Tuning a minibinder against an ABM domain protein

The target, an ABM domain-containing protein from Actinomycetota: MKVGMIAHHYPHASHRKEFVARVHQVAEVFRSTPGCLSAECWQTDDAVTSIVQWESEEAFAASLVAVQAAGLDLAYDEREVRPREIIRLTAA

The starting binder, 87 residues long: QSYAALYFDAFELSNQPPSAEIRKKQAETFAKGAKAIAAEGGKVSPAVVEFFIKQHEKFAKANRSKLDEEGKKLAEETDEIIKKLRQ

The site combines a helical stretch of the target (E57 to Q68, including F60, L64 and V65), strand residues M5, I86 and R88, and loop residues around Y76 and R84. The binder meets it mainly with helix 1, supported by helix 3. Every structure and outcome here is computed, with designs compared by a score of the predicted interface and no experiment involved. Each round modifies the current lead, initially the starting binder.

1. A5→Y + F8→D + E12→D + S14→F all fall in helix 1. F8 rests against target M5, F60 and R88, E12 meets I86 and R88, S14 shares a backbone hydrogen bond with Y76, and A5 is peripheral. The set is predicted to destabilize the complex greatly, and no reliable pose emerges. Putting a charge against a hydrophobic patch is one plausible cause among several.

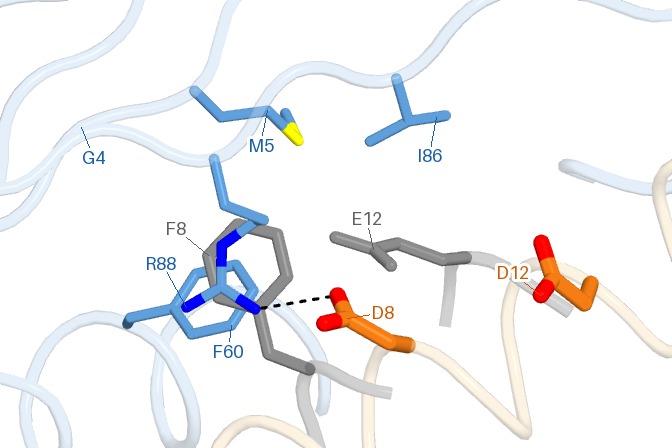
F8→D and E12→D near target M5, F60, I86 and R88, with old side chains gray, new ones orange and target residues blue. Dashes in these pictures mark polar contacts in a single prediction; the text goes by what most predictions agree on, which may be fewer bonds.

2. Q16→E alters a loop residue that only grazes target Y76, P83 and R84. The variant is far inferior by the score and cannot be placed with confidence. Its added negative charge may matter, but such light contacts do not explain the drop.

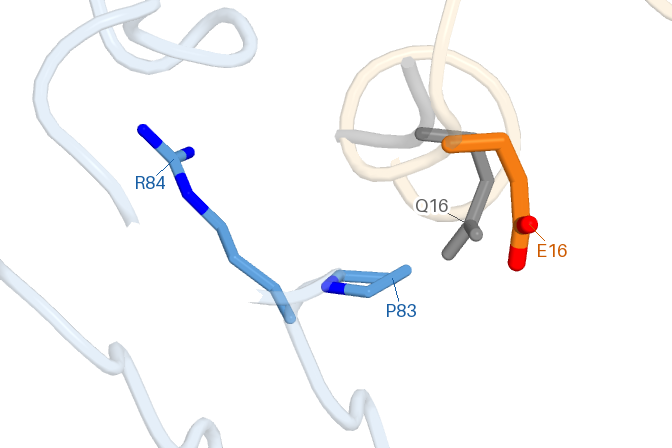
Q16→E, laid onto the earlier pose, beside target P83 and R84.

3. A5→R + F11→V + E12→Q + F51→Y spans both contacting helices. F11 nestles among target M5, F60, L64, L74 and I86, E12 pairs with R88, and F51 lies on L64, V65 and Q68. The predicted destabilization is large, and the pose uncertain. Valine may underfill the pocket, and glutamine cannot form a salt bridge, though neither is tested alone.

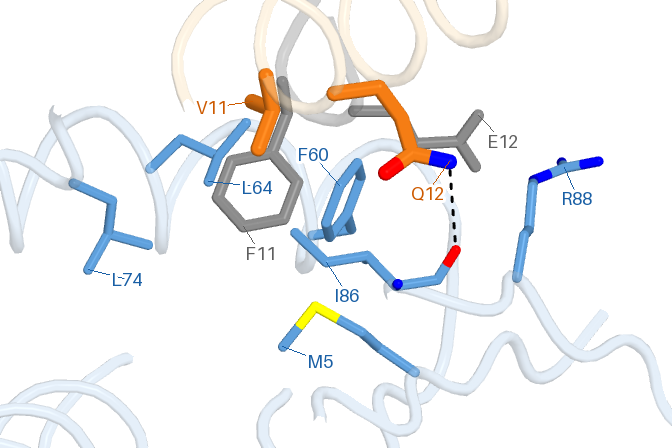
F11→V and E12→Q with target M5, F60, L64, L74, I86 and R88.

4. Y3→R + A5→I changes the start of helix 1, where Y3 brushes target E58 and A5 brushes E57 and R88. The pair is inferior by the score. Arginine might seem suited to a nearby glutamate, but without a dependable pose the cause stays unclear.

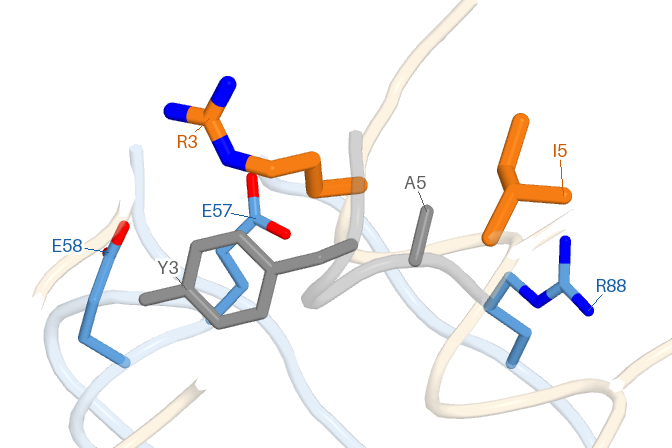
Y3→R and A5→I near target E57, E58 and R88.

5. N15→Q + V49→T + L74→H + A75→V combines three binder positions lacking steady target contact with N15, which hydrogen-bonds to target R84 and touches I86. This is predicted to stabilize the complex and becomes the current lead. Q15 keeps those contacts and adds a hydrogen bond to the backbone of target L74. Its longer reach may help, although the other substitutions could contribute.

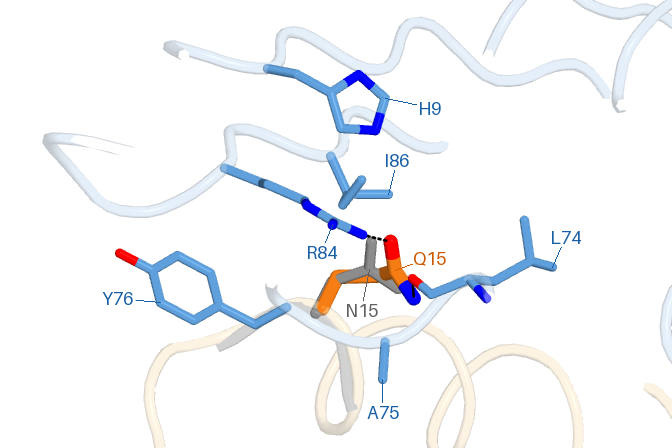
N15→Q among target L74, Y76, R84 and I86.

6. Q15→V + P17→Y replaces that glutamine and a loop proline seated on target Y76 and P83. By the score, the result is inferior. V15 touches R84 but loses both hydrogen bonds, Y17 finds no lasting partner, and binder F11 slips off target M5 and F60. Either substitution could be responsible.

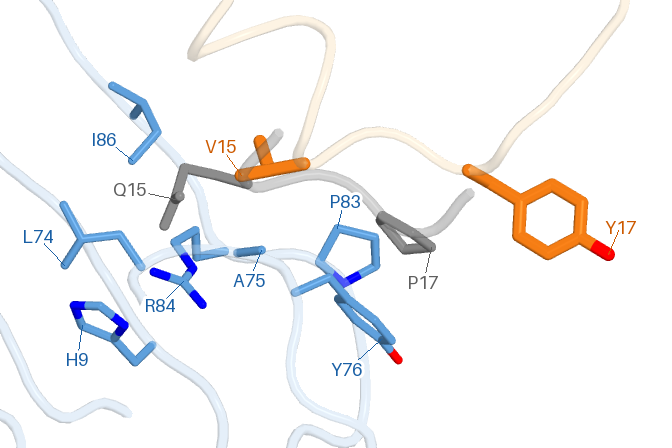
Q15→V and P17→Y with target L74, Y76, P83 and R84.

7. D9→A + E12→D alters both helix 1 acids that form salt bridges with target R88. Strong destabilization is predicted, with no trustworthy pose. Removing one carboxylate and shortening the other's reach probably leaves the arginine poorly paired.

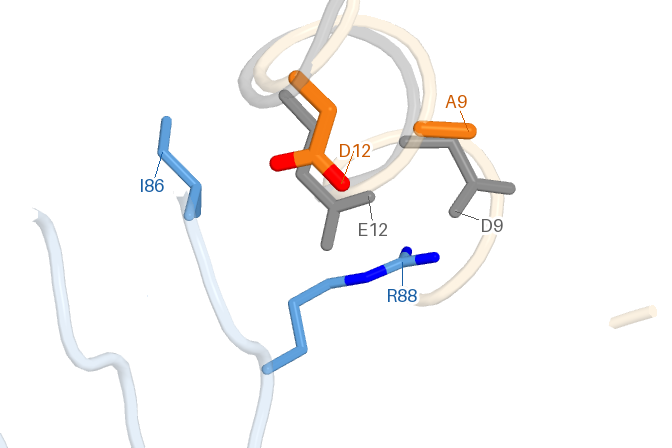
D9→A and E12→D beside target I86 and R88.

8. F51→Y adds a hydroxyl to the helix 3 ring covering target L64, V65 and Q68. It is superior by the score and is carried forward. Tyrosine keeps the same partners, while binder Q55 loses a hydrogen bond to Q68. A polar tip may suit this partly polar surface, but the contacts offer no clear explanation.

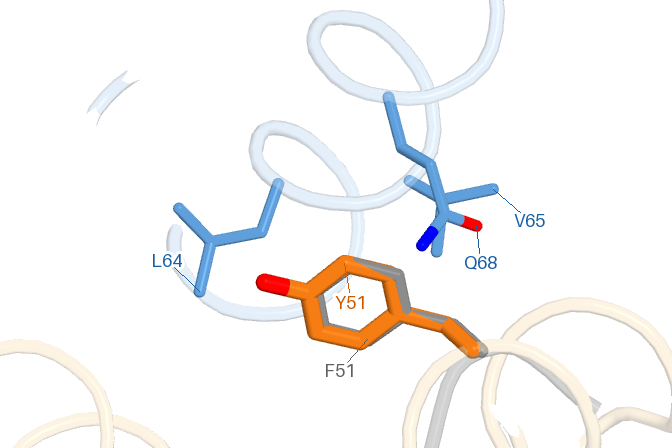
F51→Y against target L64, V65 and Q68.

9. Y3→Q + A5→R + F11→L + K54→E changes three fringe positions along with F11, which sits against target M5, F60, L64 and L74. The variant is far inferior by the score, and its placement is unresolved. As in round 3, a smaller side chain may not replace the ring, though both rounds also share A5→R.

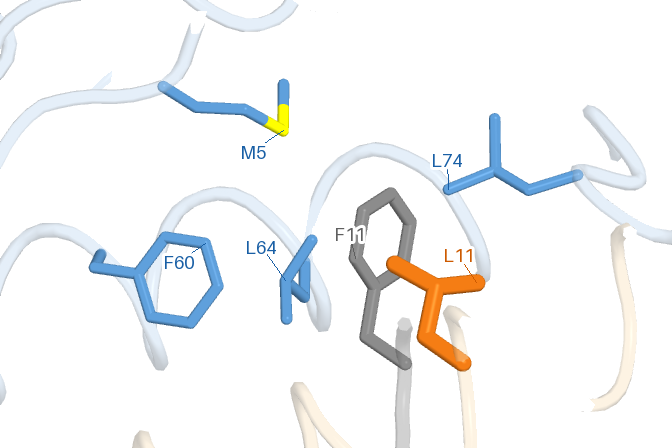
F11→L among target M5, F60, L64 and L74.

10. F8→L swaps the helix 1 ring that contacts target V3, M5, F60 and R88. This is predicted to destabilize the complex. Leucine keeps F60 and R88 and picks up E57, but neither it nor binder F11 now reaches M5. Hydrophobicity alone seems insufficient without the ring's size and shape.

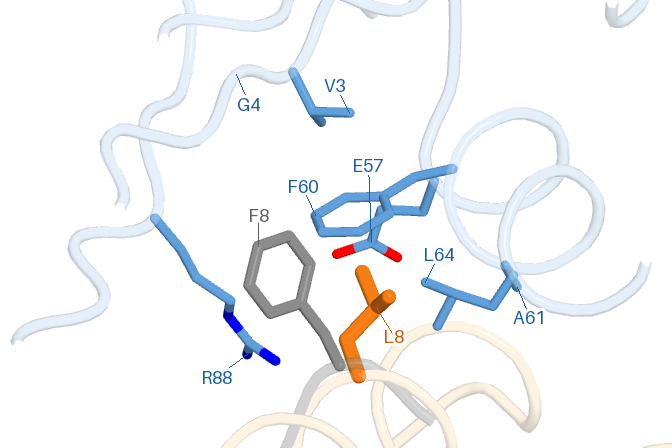
F8→L with target V3, E57, F60 and R88.

11. A5→D + S14→A + Q15→N + K54→S affects two fringe residues plus S14 and Q15, which bond to the backbone of target Y76 and L74 respectively. The design comes out far inferior by the score. D5 gains a salt bridge to target R88 and S54 a hydrogen bond to Q68, but both bonds to the loop backbone vanish, as does binder E12's bridge to R88. The new pairings apparently cannot offset the losses.

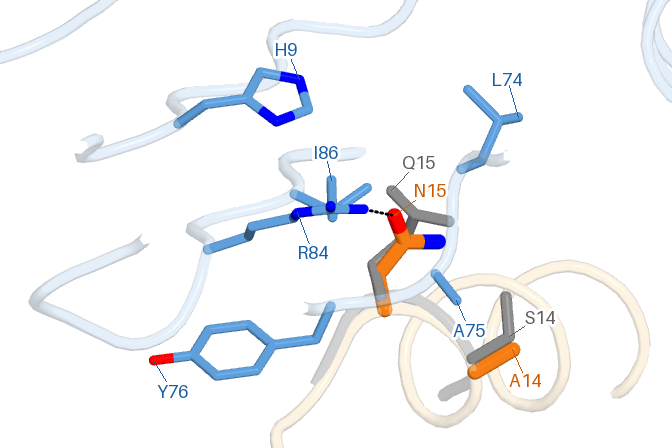
S14→A and Q15→N near target L74, Y76 and R84.

12. Q15→N + K24→R + Y51→V + H56→F changes two noncontacting residues, the glutamine bonded to target L74 and R84, and the tyrosine on the target helix. The complex is predicted to be much less stable. N15 misses L74, and V51 holds only V65, so the shorter side chains are the likely culprits.

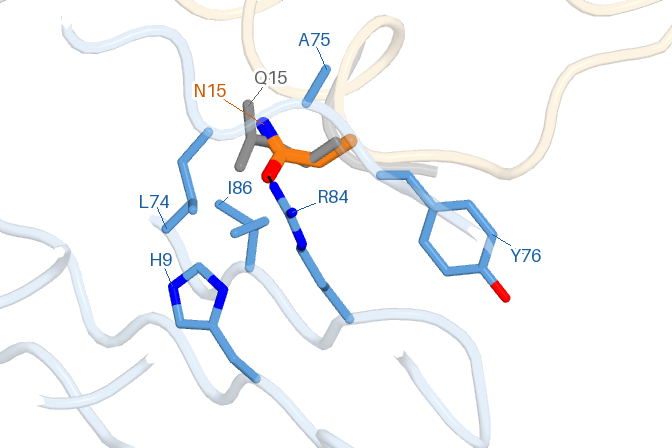
Q15→N with target L74, R84 and I86.

13. E12→G removes the side chain that leans on target I86 and pairs with R88. Alone, it is predicted to destabilize the complex sharply. Glycine hardly reaches I86, and binder D9 loses its own bridge to R88 too. Glutamate probably anchors this charged cluster, and glycine may also loosen the helix.

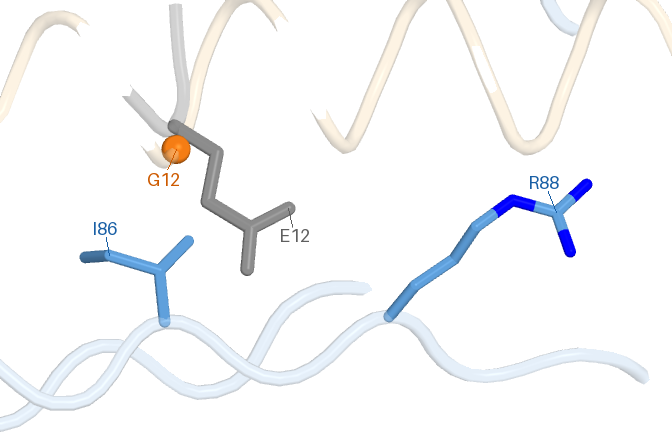
E12→G beside target I86 and R88.

14. T29→V + A62→E changes residues in helices 2 and 3 that have no regular contact with the target. The pair is superior by the score and becomes the current lead. Neither new residue joins the interface, but binder Y7 gains target L64, V65 and Q68, while F11 leaves M5 and F60. The effect may be indirect, through the binder's fold.

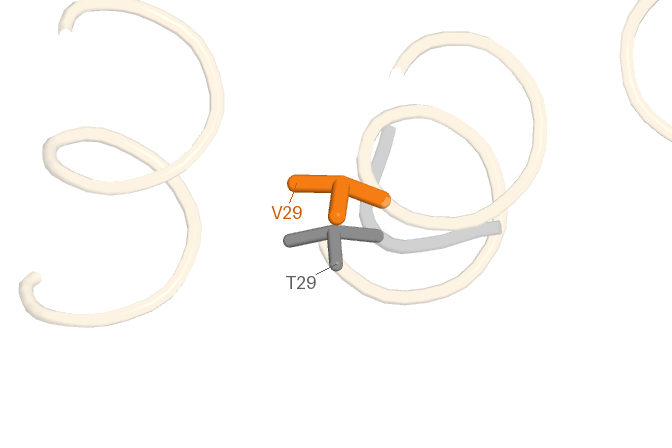
T29→V, with no target residue close enough to draw.

15. Q1→L changes the binder's first residue, which skims target R88. The score rates it far inferior. Leucine makes no steady contact, and binder Q15 loses its bond to target L74. The local contacts do not account for so large an effect.

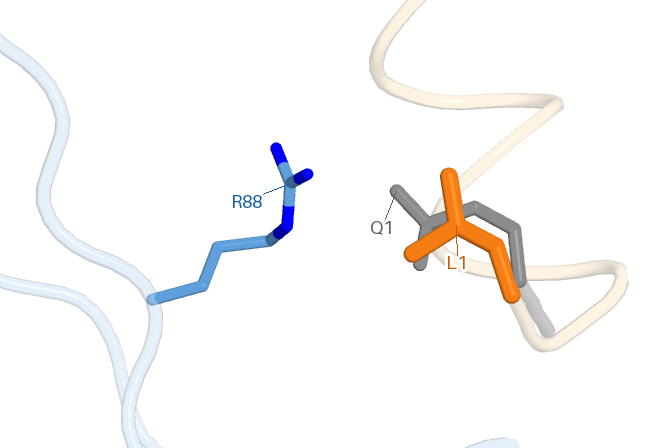
Q1→L near target R88.

16. Q15→T + K58→E replaces a glutamine now engaging target D73 through Y76, and a helix 3 lysine currently without a steady partner. The substitutions are predicted to stabilize the complex and are kept. T15 rests on target R84, and binder E58 stays off the interface. Binder F11 regains target M5, F60 and I86 as Y7 gives up its recent contacts. Reseating F11 may outweigh the lost hydrogen bonds, but neither substitution can be credited alone.

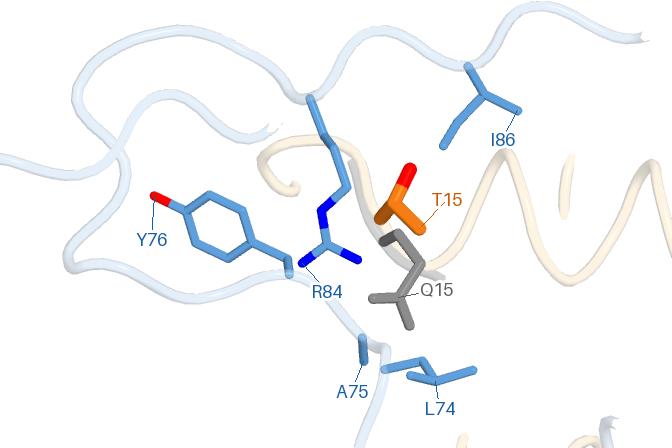
Q15→T, with the old binder laid onto the new pose, near target L74, A75, Y76 and R84.

The round 16 design is the best overall and far superior to the start by the score. It carries N15→T + T29→V + V49→T + F51→Y + K58→E + A62→E + L74→H + A75→V.

Its sequence: QSYAALYFDAFELSTQPPSAEIRKKQAEVFAKGAKAIAAEGGKVSPAVTEYFIKQHEEFAKENRSKLDEEGKKHVEETDEIIKKLRQ

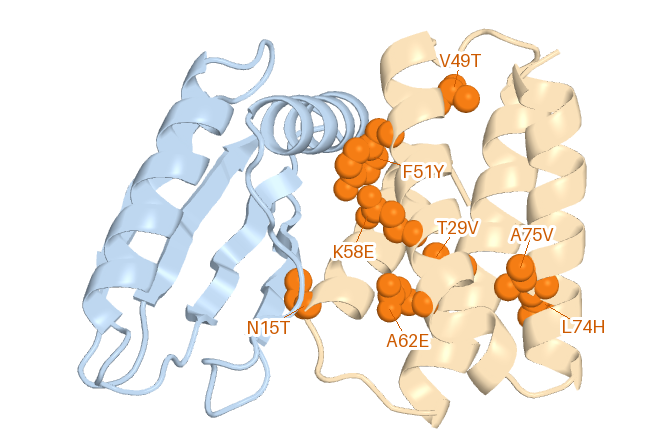
The final complex, with the target pale blue, the binder pale orange and side chains that differ from the start as orange spheres.

For this target, the predictions favor phenylalanines at binder positions 8 and 11, over the hydrophobic patch around target M5 and F60, and tyrosine at 51, against target L64, V65 and Q68. They also favor binder D9 and E12 facing target R88. Single substitutions support the choices at 8, 12 and 51, while the case for 9 and 11 rests on combined changes.

Along the target's loops, the favored binder keeps S14, Q16 and P17, and both glutamine and threonine at 15 appear in improved designs. The predictions argue against shrinking the aromatic residues, trimming the acids that meet R88, or placing glutamate at 16 or leucine at 1, where even lightly contacting residues are sensitive to change.